User: The target is a putative pre-16S rRNA nuclease from the Parcubacteria group, possibly one domain of it.

Target sequence: MRYLGIDYGTHRIGIALSDEIGEFAYPYIVLENKGIARATETIANICKKEMVGVVVVGESLDYEGKANLVEKEIKQFAGELGEKTDALIEFENESMTSIEAERTQGKNKMLDSSAAALILKYYLEKQKSKS

Starting minibinder: SRFARFLPIARRQFELFPLFSDLFEEAAERYAPSGDPIYFVTAFLAMTRERFAALLAEVDEEGGEDAEERRDEVENAGNVYIGFLEIGIEYFSQ

Predicted starting complex, target first:
């Protein structure tokens, strides 16, 4: 089963994929965010082309003012994506503090698709420990 | 093998952006015969960083009305590929 990871942002959306069996995650592309309807159509097409079974969306709950706005947009995005694909929509929120810390380090500033790969990596590691 | 699974993924990834699309075949010819996945990915990463730097310098020299947009495209592609190969190093180091 292939997984797709998403680091949603108001301006850009980072996308990651897994291999066919969910063994490792890698950065795939960065999309310019021209609105939720366009973004979800593009991602739904990727899910169909790549036969993605699960989409993992990063969710941040720690930024008050901006996090509240971005969190609402993330939920709307995920809801619309779920209407356009047969893939299951899952959230990764437990590791987001660690991922956000890595994104803001000066020497190793991370691109949105690399953040999506970390989101997917942490999710997949948790799935392996359940089995 | 893990290396046999990685190579088709890397090949497909490097086809996404034409400015980098020749690098997979060159790296495969030069470094894959060793059979050493860490050597392969490390050498491939060095090639990719060199191409990335050269493309950025070329965009900066050419300039023009679209220079910022072209620079962003090169940066996005190059950083995707560098991130991909760094994950490859981590994957084969375990």
């Amino acid at each position: 089963m292939r997984y797709l990871g998403i680091d949603y942002g108001t301006h850009r959306i980072g996308i990651a994929l897994s291999d066919e069996i969910g063994e490792f995650a890698y950065p795939y592309i960065v999309l310019e965010n021209k609105g939720i309807a366009r973004a979800t159509e593009t991602i739904a097409n990727i899910c169909k082309k790549e036969m993605v079974g699960v989409v993992v969306v990063g969710e941040s709950l720690d930024y008050e003012g901006k996090a509240n706005l971005v969190e609402k947009e993330i939920k709307q995005f995920a809801g619309e994506l779920g209407e356009k694909t047969d893939a299951l929509i899952e959230f990764e929120n437990e590791s987001m503090t660690s991922i956000e810390a890595e994104r803001t380090q000066g020497k190793n500033k991370m691109l949105d698709s690399s953040a999506a790969a970390l989101i997917l990596k942490y999710y997949l590691e948790k799935q392996k420990s359940k089995s | 093998s893990r290396f046999a699974r990685f190579l088709p993924i890397a090949r497909r990834q490097f086809e996404l952006f034409p400015l980098f699309s020749d690098l997979f075949e060159e790296a495969a010819e030069r470094y894959a015969p060793s059979g050493d996945p860490i050597y392969f990915v490390t050498a491939f990463l060095a090639m990719t960083r060199e191409r990335f730097a050269a493309l950025l310098a070329e965009v900066d020299e050419e300039g023009g009305e679209d220079a910022e947009e072209r620079r962003d495209e090169v940066e996005n592609a190059g950083n995707v590929y560098i991130g991909f190969l760094e994950i490859g190093i981590e994957y084969f180091s375990q």

Advisor: All structures and effects on binding here are computed estimates, not measured results.

User: The first mutant combines p.Arg12Lys, p.Phe84Tyr and p.Glu90Trp. Binder Arg12 and Glu90 form salt bridges with target Glu50 and Lys121, and binder Phe84 rests on target Tyr26. Is this bad news for binding?

Advisor: Yes, predicted binding suffers, so the starting design remains the baseline. No reliable pose emerges. Tryptophan cannot keep the salt bridge, but any of the three changes could be responsible.

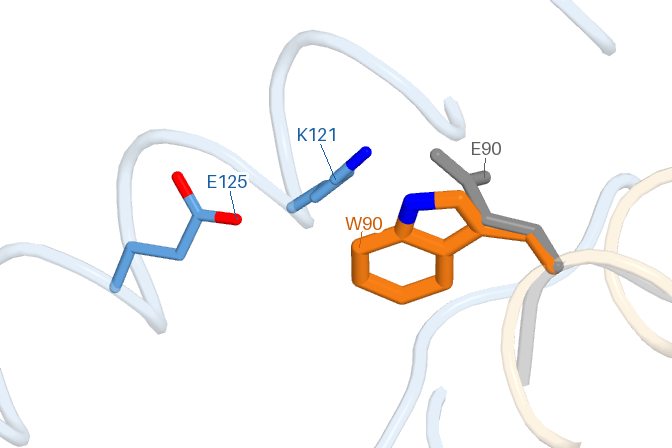
Binder p.Glu90Trp laid onto the earlier pose near target Lys121 and Glu125, with the old side chain gray, the new orange and target residues blue. Throughout, dashed lines are the polar contacts of just the one model drawn; the text counts only contacts that most of the models share.

User: Binder Tyr91 lies against target Glu23 and Phe24 and hydrogen-bonds to the glutamate. Would p.Tyr91Phe raise or lower binding?

Advisor: Neither; predicted binding is about the same, and the baseline stays. The ring keeps both neighbors, suggesting the hydrogen bond is dispensable. Binder Ile87 trades target Pro27 for Ala25.

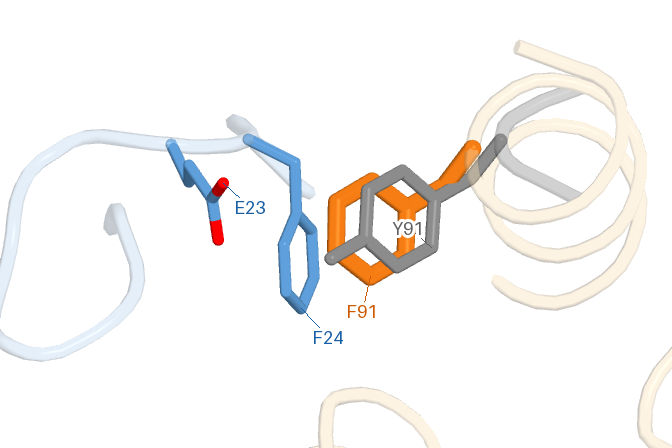
Binder p.Tyr91Phe beside target Glu23 and Phe24.

User: Binder Arg5 touches target Asp19 and pairs with Glu23, while binder Ile9 meets target Asp19, Phe24 and Tyr26. Would p.Arg5Gln and p.Ile9Thr, together with p.Tyr91Phe, be a step backward?

Advisor: Yes, modelled binding worsens, and the pose is uncertain. Since p.Tyr91Phe alone is neutral, the lost charge or reduced hydrophobic surface on helix 1 is the likelier cause.

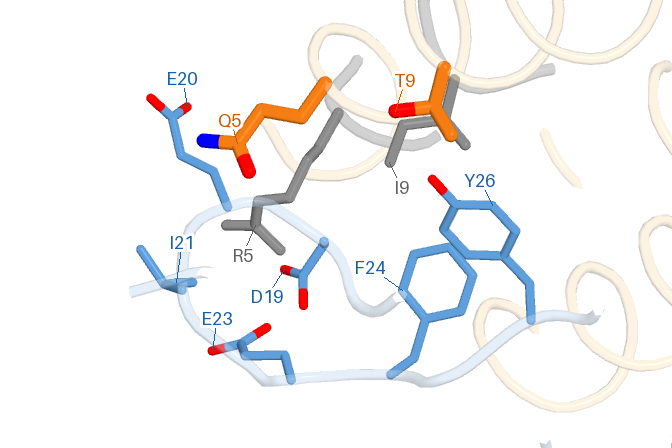
Binder p.Arg5Gln and p.Ile9Thr near target Asp19, Glu23, Phe24 and Tyr26.

User: Suppose I introduce p.Gln13Glu, p.Phe44Leu and p.Tyr91Asp. Binder Gln13 touches target Tyr26 and Tyr28 and hydrogen-bonds to the Pro27 backbone; binder Phe44, in helix 3, has no steady target contact. What happens?

Advisor: Predicted binding decreases, with no dependable pose. One possible contributor is replacing the binder's ring at 91 with a negative charge beside target Glu23.

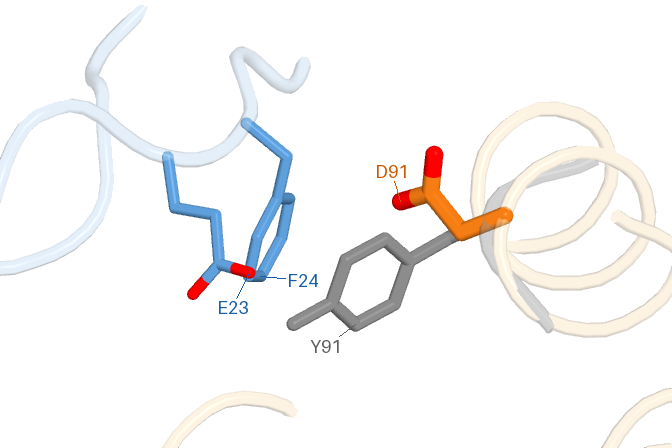
Binder p.Tyr91Asp laid onto the earlier pose beside target Glu23 and Phe24.

User: Binder Phe6 leans on target Phe24. Will a mutant with p.Phe6Arg, p.Gln13Arg and p.Glu90Lys bind worse?

Advisor: Yes, it is predicted to bind worse. Its placement is unresolved, but losing an aromatic contact and putting a positive charge opposite target Lys121 could both hurt.

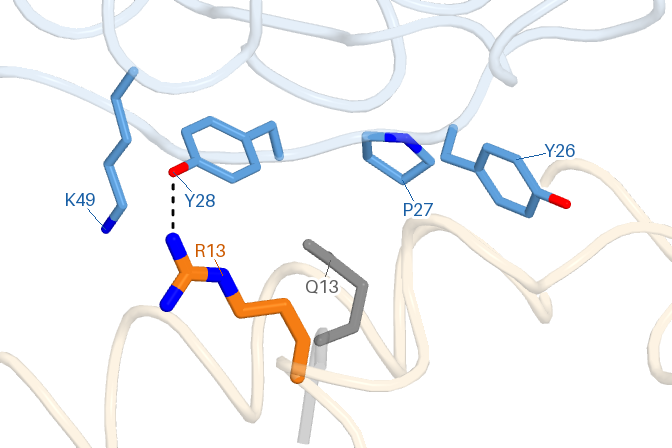
Binder p.Gln13Arg near target Tyr26, Pro27, Tyr28 and Lys49.

User: Is the effect of p.Gln13Leu alone, at the residue bonded to the target's backbone, positive, negative or null?

Advisor: Roughly null in the prediction, so the baseline stays. Leucine's side chain cannot make that hydrogen bond, and without a trustworthy pose, the tolerance is unexplained.

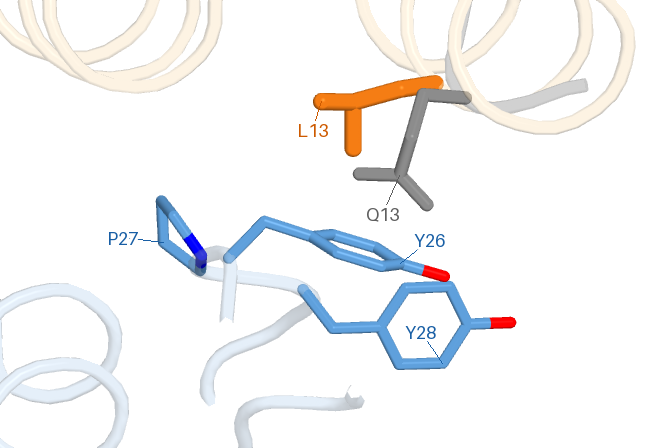
Binder p.Gln13Leu beside target Tyr26, Pro27 and Tyr28.

User: Binder Arg12 sits near target Arg2 as well as Glu50, and binder Asn79 touches target Leu111. Is p.Arg12Val with p.Asn79Gly bad news?

Advisor: No, the prediction is neutral news, and neither change is kept. The pose is doubtful, though the result suggests neither original side chain is essential in this baseline.

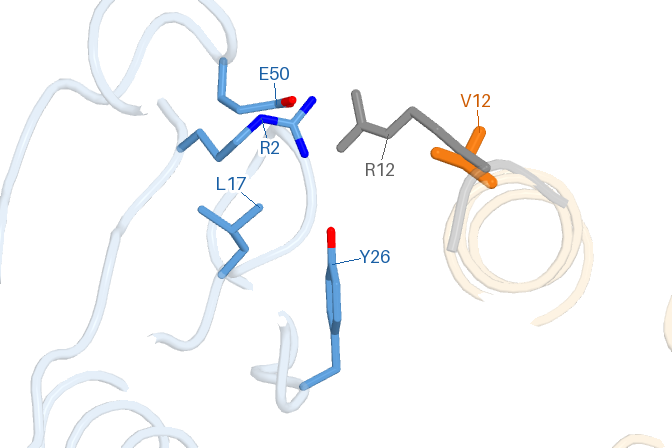
Binder p.Arg12Val near target Arg2, Leu17, Tyr26 and Glu50.

User: Binder Tyr81, in helix 4, has no steady target contact. Would p.Tyr81Leu, paired with p.Tyr91Phe beside target Glu23 and Phe24, raise or lower binding?

Advisor: Raise it greatly, by prediction, and this becomes the baseline. Binder Phe91 keeps both neighbors, Leu81 makes no steady target contact, and Arg5 stops packing against target Asp19, so contacts don't explain the gain. Since p.Tyr91Phe alone is neutral, p.Tyr81Leu or the combination seems responsible, perhaps through the binder's internal packing.

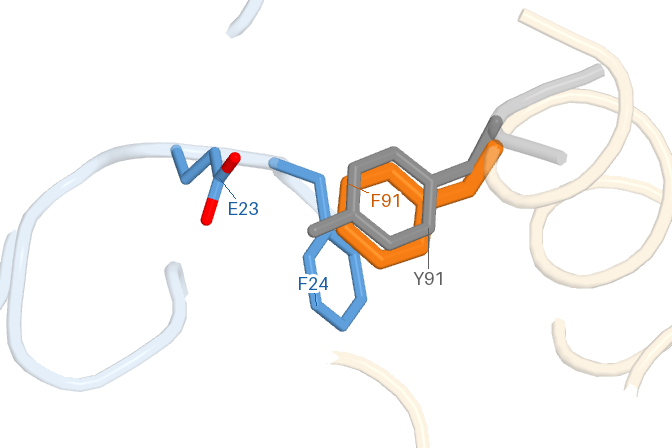
Binder p.Tyr91Phe with target Glu23 and Phe24.

User: Binder Arg11 and Gly88 lack steady target contacts, while Arg12 lies near target Arg2 and Glu50. Would p.Arg11Glu, p.Arg12Lys and p.Gly88Ala be a step backward?

Advisor: No, a predicted step forward, and all three join the baseline. Binder Lys12 keeps the bridge to target Glu50 without approaching Arg2, binder Ala88 grazes target Phe24, and binder Glu11 makes no steady contact. Less repulsion or a steadier helix could help, but no change is isolated.

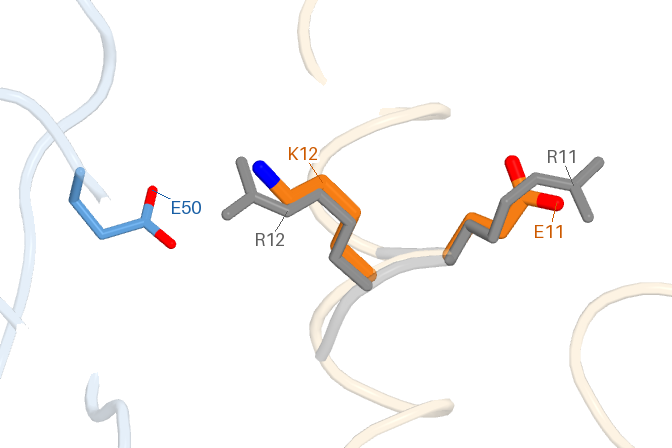
Binder p.Arg12Lys and p.Arg11Glu with target Glu50.

User: Binder Leu16 rests on target Tyr28, and binder Phe84 now spans target Phe24, Tyr26 and Pro27. What happens with p.Leu16Ile and p.Phe84Trp?

Advisor: Computed binding decreases sharply, and no convincing pose forms. Isoleucine's different branching or tryptophan's bulk may fit poorly against these target rings.

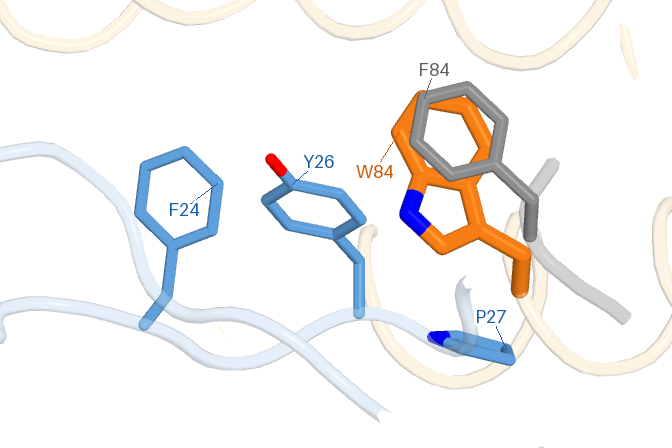
Binder p.Phe84Trp beside target Phe24, Tyr26 and Pro27.

User: Will p.Ile9Val, p.Asn79Ala and p.Ala88Leu make binding worse? The old residues touch target Asp19 and Tyr26, Leu111, and, lightly, Phe24, respectively.

Advisor: Yes, far worse in the prediction. Binder Val9 keeps only target Tyr26, while binder Ala79 still meets target Leu111. Binder Leu88 presses on target Phe24, which loses binder Phe84, so the leucine may crowd out a useful ring contact.

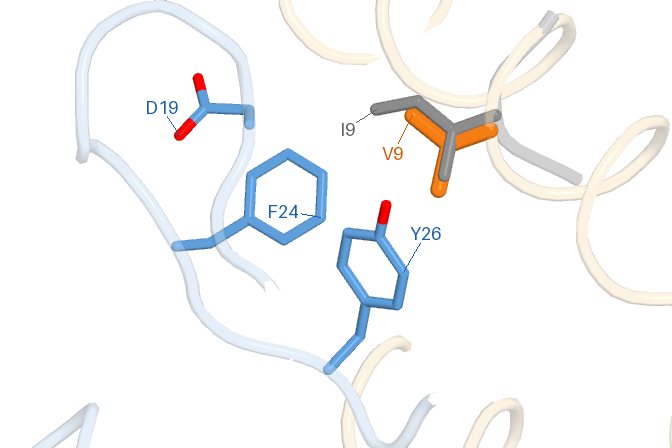
Binder p.Ile9Val near target Asp19, Phe24 and Tyr26.

User: Binder Val80 brushes target Pro27, Tyr28, Val30, Leu111 and Ser113. Is the effect of p.Val80Asn with p.Ile9Thr and p.Phe84Leu positive, negative or null?

Advisor: Strongly negative for predicted affinity, with no settled pose. Two polar replacements and a lost ring plausibly erode the binder's hydrophobic face.

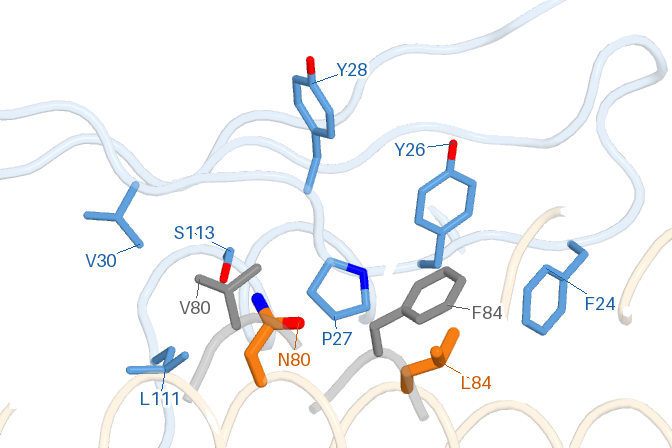
Binder p.Val80Asn and p.Phe84Leu near target Phe24, Tyr26, Pro27 and Leu111.

User: Is p.Asn79Met with p.Phe84Met bad news, at the positions facing target Leu111 and the Phe24, Tyr26 and Pro27 patch?

Advisor: Yes, modelled binding suffers badly. The binder shifts, with its Met79 on target Ser113 and its Met84 reaching only target Tyr26. Binder Phe6 and Ile87 lose target Phe24 and Pro27, respectively, and binder Lys12 approaches the like-charged target Arg2. A flexible chain may replace the flat ring at 84 poorly, though the two changes aren't separated.

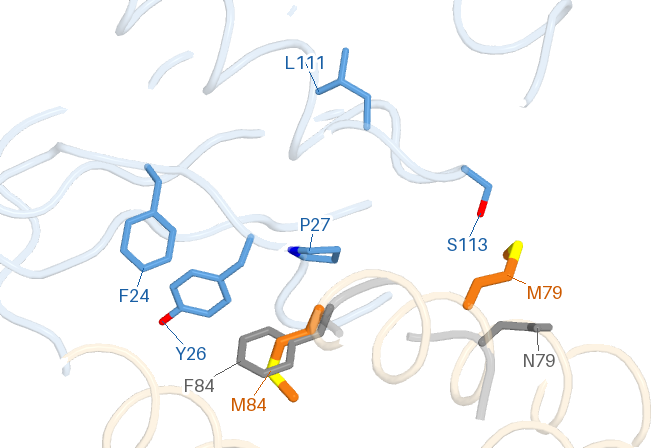
Binder p.Phe84Met and p.Asn79Met near target Phe24, Tyr26, Pro27, Leu111 and Ser113.

User: Binder Phe91 covers target Glu23 and Phe24. Would p.Phe91Met raise or lower binding?

Advisor: Lower it, the prediction says. Target Glu23 loses this contact; target Phe24 keeps it and gains binder Ile9, but loses binder Phe84. Since tyrosine and phenylalanine perform alike here, the aromatic ring probably matters.

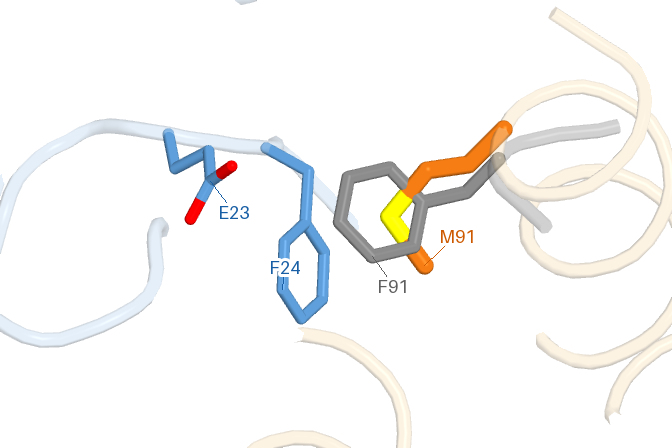
Binder p.Phe91Met beside target Glu23 and Phe24.

User: Binder Gln13 now hydrogen-bonds to the backbone of target Pro27 and Tyr28, while binder Phe6 and Asn79 still meet target Phe24 and Leu111. Would p.Phe6Met, p.Gln13Leu and p.Asn79Gln be a step backward?

Advisor: Yes, expected binding worsens greatly, and the pose is unclear. The lost ring or hydrogen bonds may contribute; p.Gln13Leu is neutral in the starting design, but need not be here.

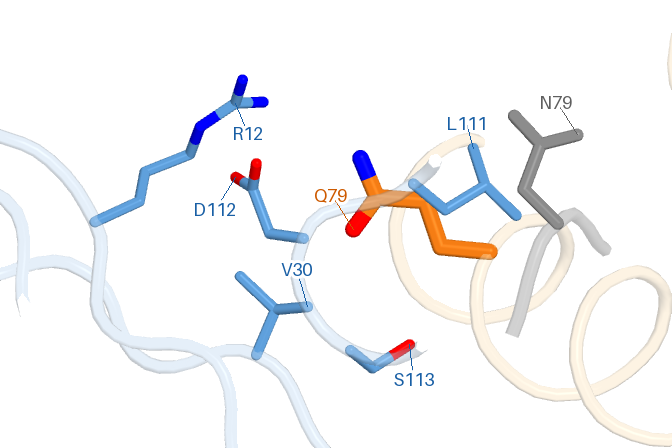
Binder p.Asn79Gln near target Val30, Leu111, Asp112 and Ser113.

User: Suppose I introduce p.Asn79Glu, facing target Leu111, and p.Phe91Ala, facing target Glu23 and Phe24. What happens?

Advisor: Predicted binding falls steeply, with no credible pose. Alanine removes a ring that seems useful, and glutamate may be poorly suited to a hydrophobic neighbor.

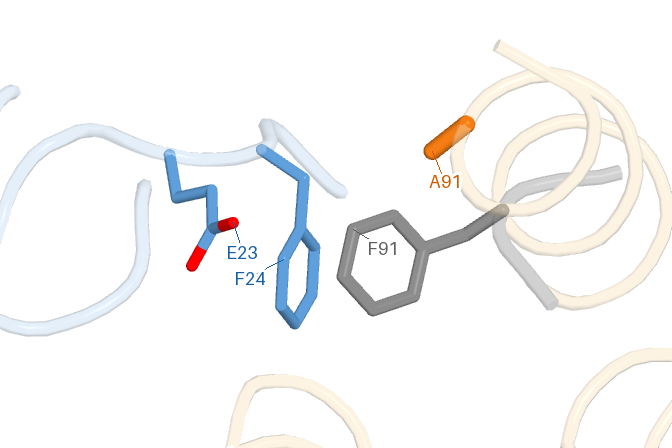
Binder p.Phe91Ala beside target Glu23 and Phe24.

User: Binder Phe6 and Phe91 both touch target Phe24. Will p.Phe6Leu with p.Phe91Met bind worse?

Advisor: Yes, much worse as modelled, and the placement is uncertain. The drop exceeds that of p.Phe91Met alone, suggesting the binder's ring at 6 also contributes.

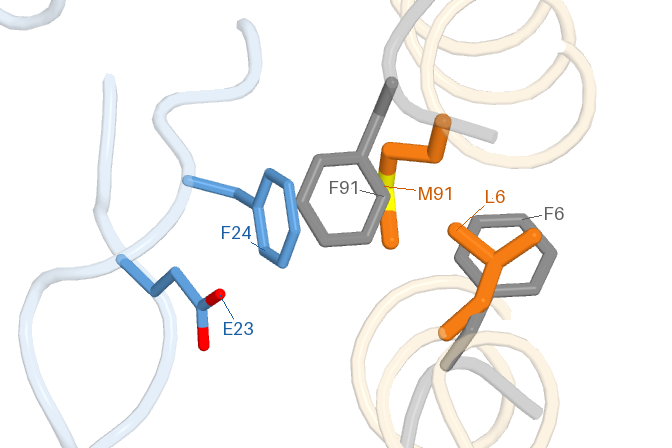
Binder p.Phe91Met and p.Phe6Leu near target Glu23 and Phe24.

User: Binder Leu16 sits against target Tyr28. Is the effect of p.Leu16Ala positive, negative or null?

Advisor: Strongly negative, by prediction. Alanine loses that contact and the pose shifts. New contacts appear elsewhere, but binder Ile9 leaves target Asp19, binder Gln13 loses its bond to target Tyr28, and binder Phe84 leaves target Phe24. Leucine's reach probably anchors helix 1.

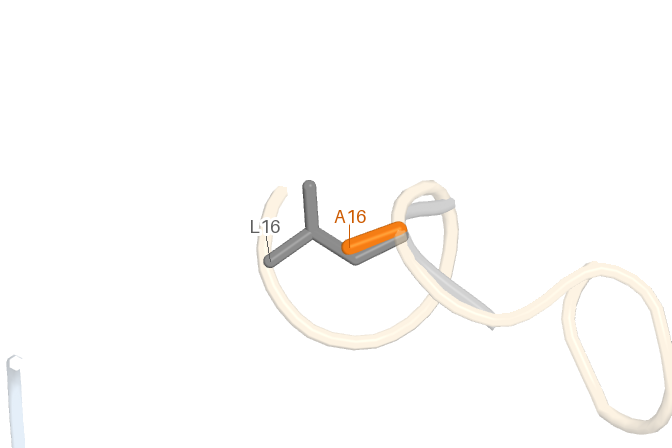
Binder p.Leu16Ala, with the old binder laid onto the new pose and no target residue close enough to draw.

User: Binder Ile87 touches target Phe24 and Pro27. Is p.Ile87Met bad news?

Advisor: No, good news: predicted binding rises, and the change is kept. Methionine gives up target Phe24, keeps Pro27 and reaches Ala117, Leu118 and Lys121. Its longer, unbranched chain seems to bridge the target's strand and helix.

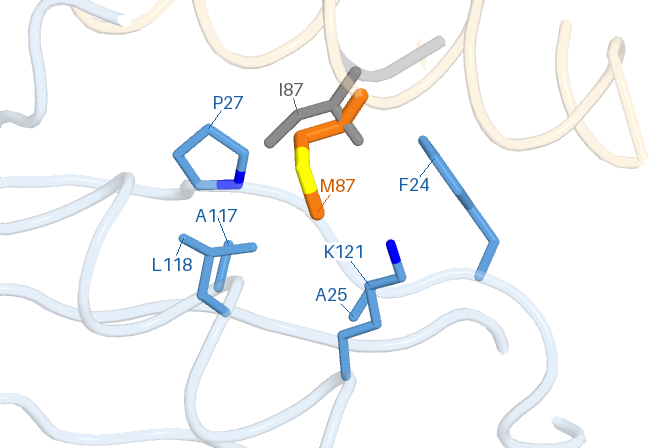
Binder p.Ile87Met near target Phe24, Pro27, Ala117, Leu118 and Lys121.

User: Which design is best overall?

Advisor: The one carrying p.Arg11Glu, p.Arg12Lys, p.Tyr81Leu, p.Ile87Met, p.Gly88Ala and p.Tyr91Phe. It has a confidently modelled interface and is predicted to bind far better than the start.

Final sequence: SRFARFLPIAEKQFELFPLFSDLFEEAAERYAPSGDPIYFVTAFLAMTRERFAALLAEVDEEGGEDAEERRDEVENAGNVLIGFLEMAIEFFSQ

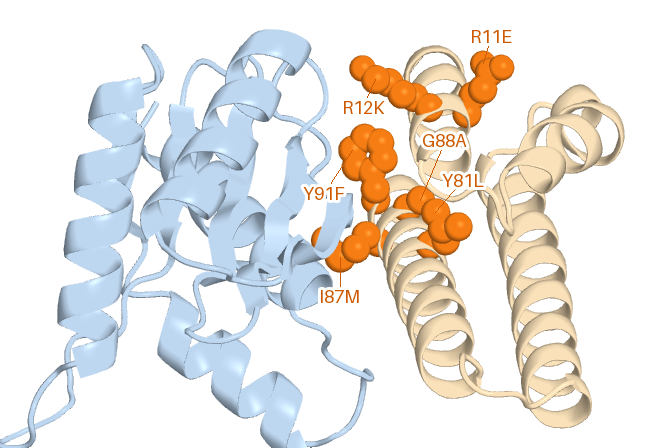
The final complex, with the target pale blue, the binder pale orange and side chains that differ from the start as orange spheres.

User: What does this target want from a binder?

Advisor: The predictions favor hydrophobic cover from helices 1 and 4 over target Phe24 through Tyr28. That means binder rings at 6, 84 and 91 around target Phe24, isoleucine at 9 on target Tyr26, leucine at 16 on target Tyr28, and methionine at 87 reaching the target's helix. Single changes support 16, 87 and 91; the others rest on combined changes. Leucine at binder position 81 also appears favored, despite lacking steady target contact.

Around this patch, binder Arg5 pairs with target Asp19 and Glu23, binder Lys12 with target Glu50, and binder Glu90 with target Lys121, while binder Gln13 bonds to the target's backbone. Positions 12 and 13 tolerate some replacements in the starting design. The predictions disfavor shortening binder Leu16 or removing the ring at 91 and, less certainly, replacing the other interface phenylalanines, adding bulk at 88, making the hydrophobic face polar or placing like charges together.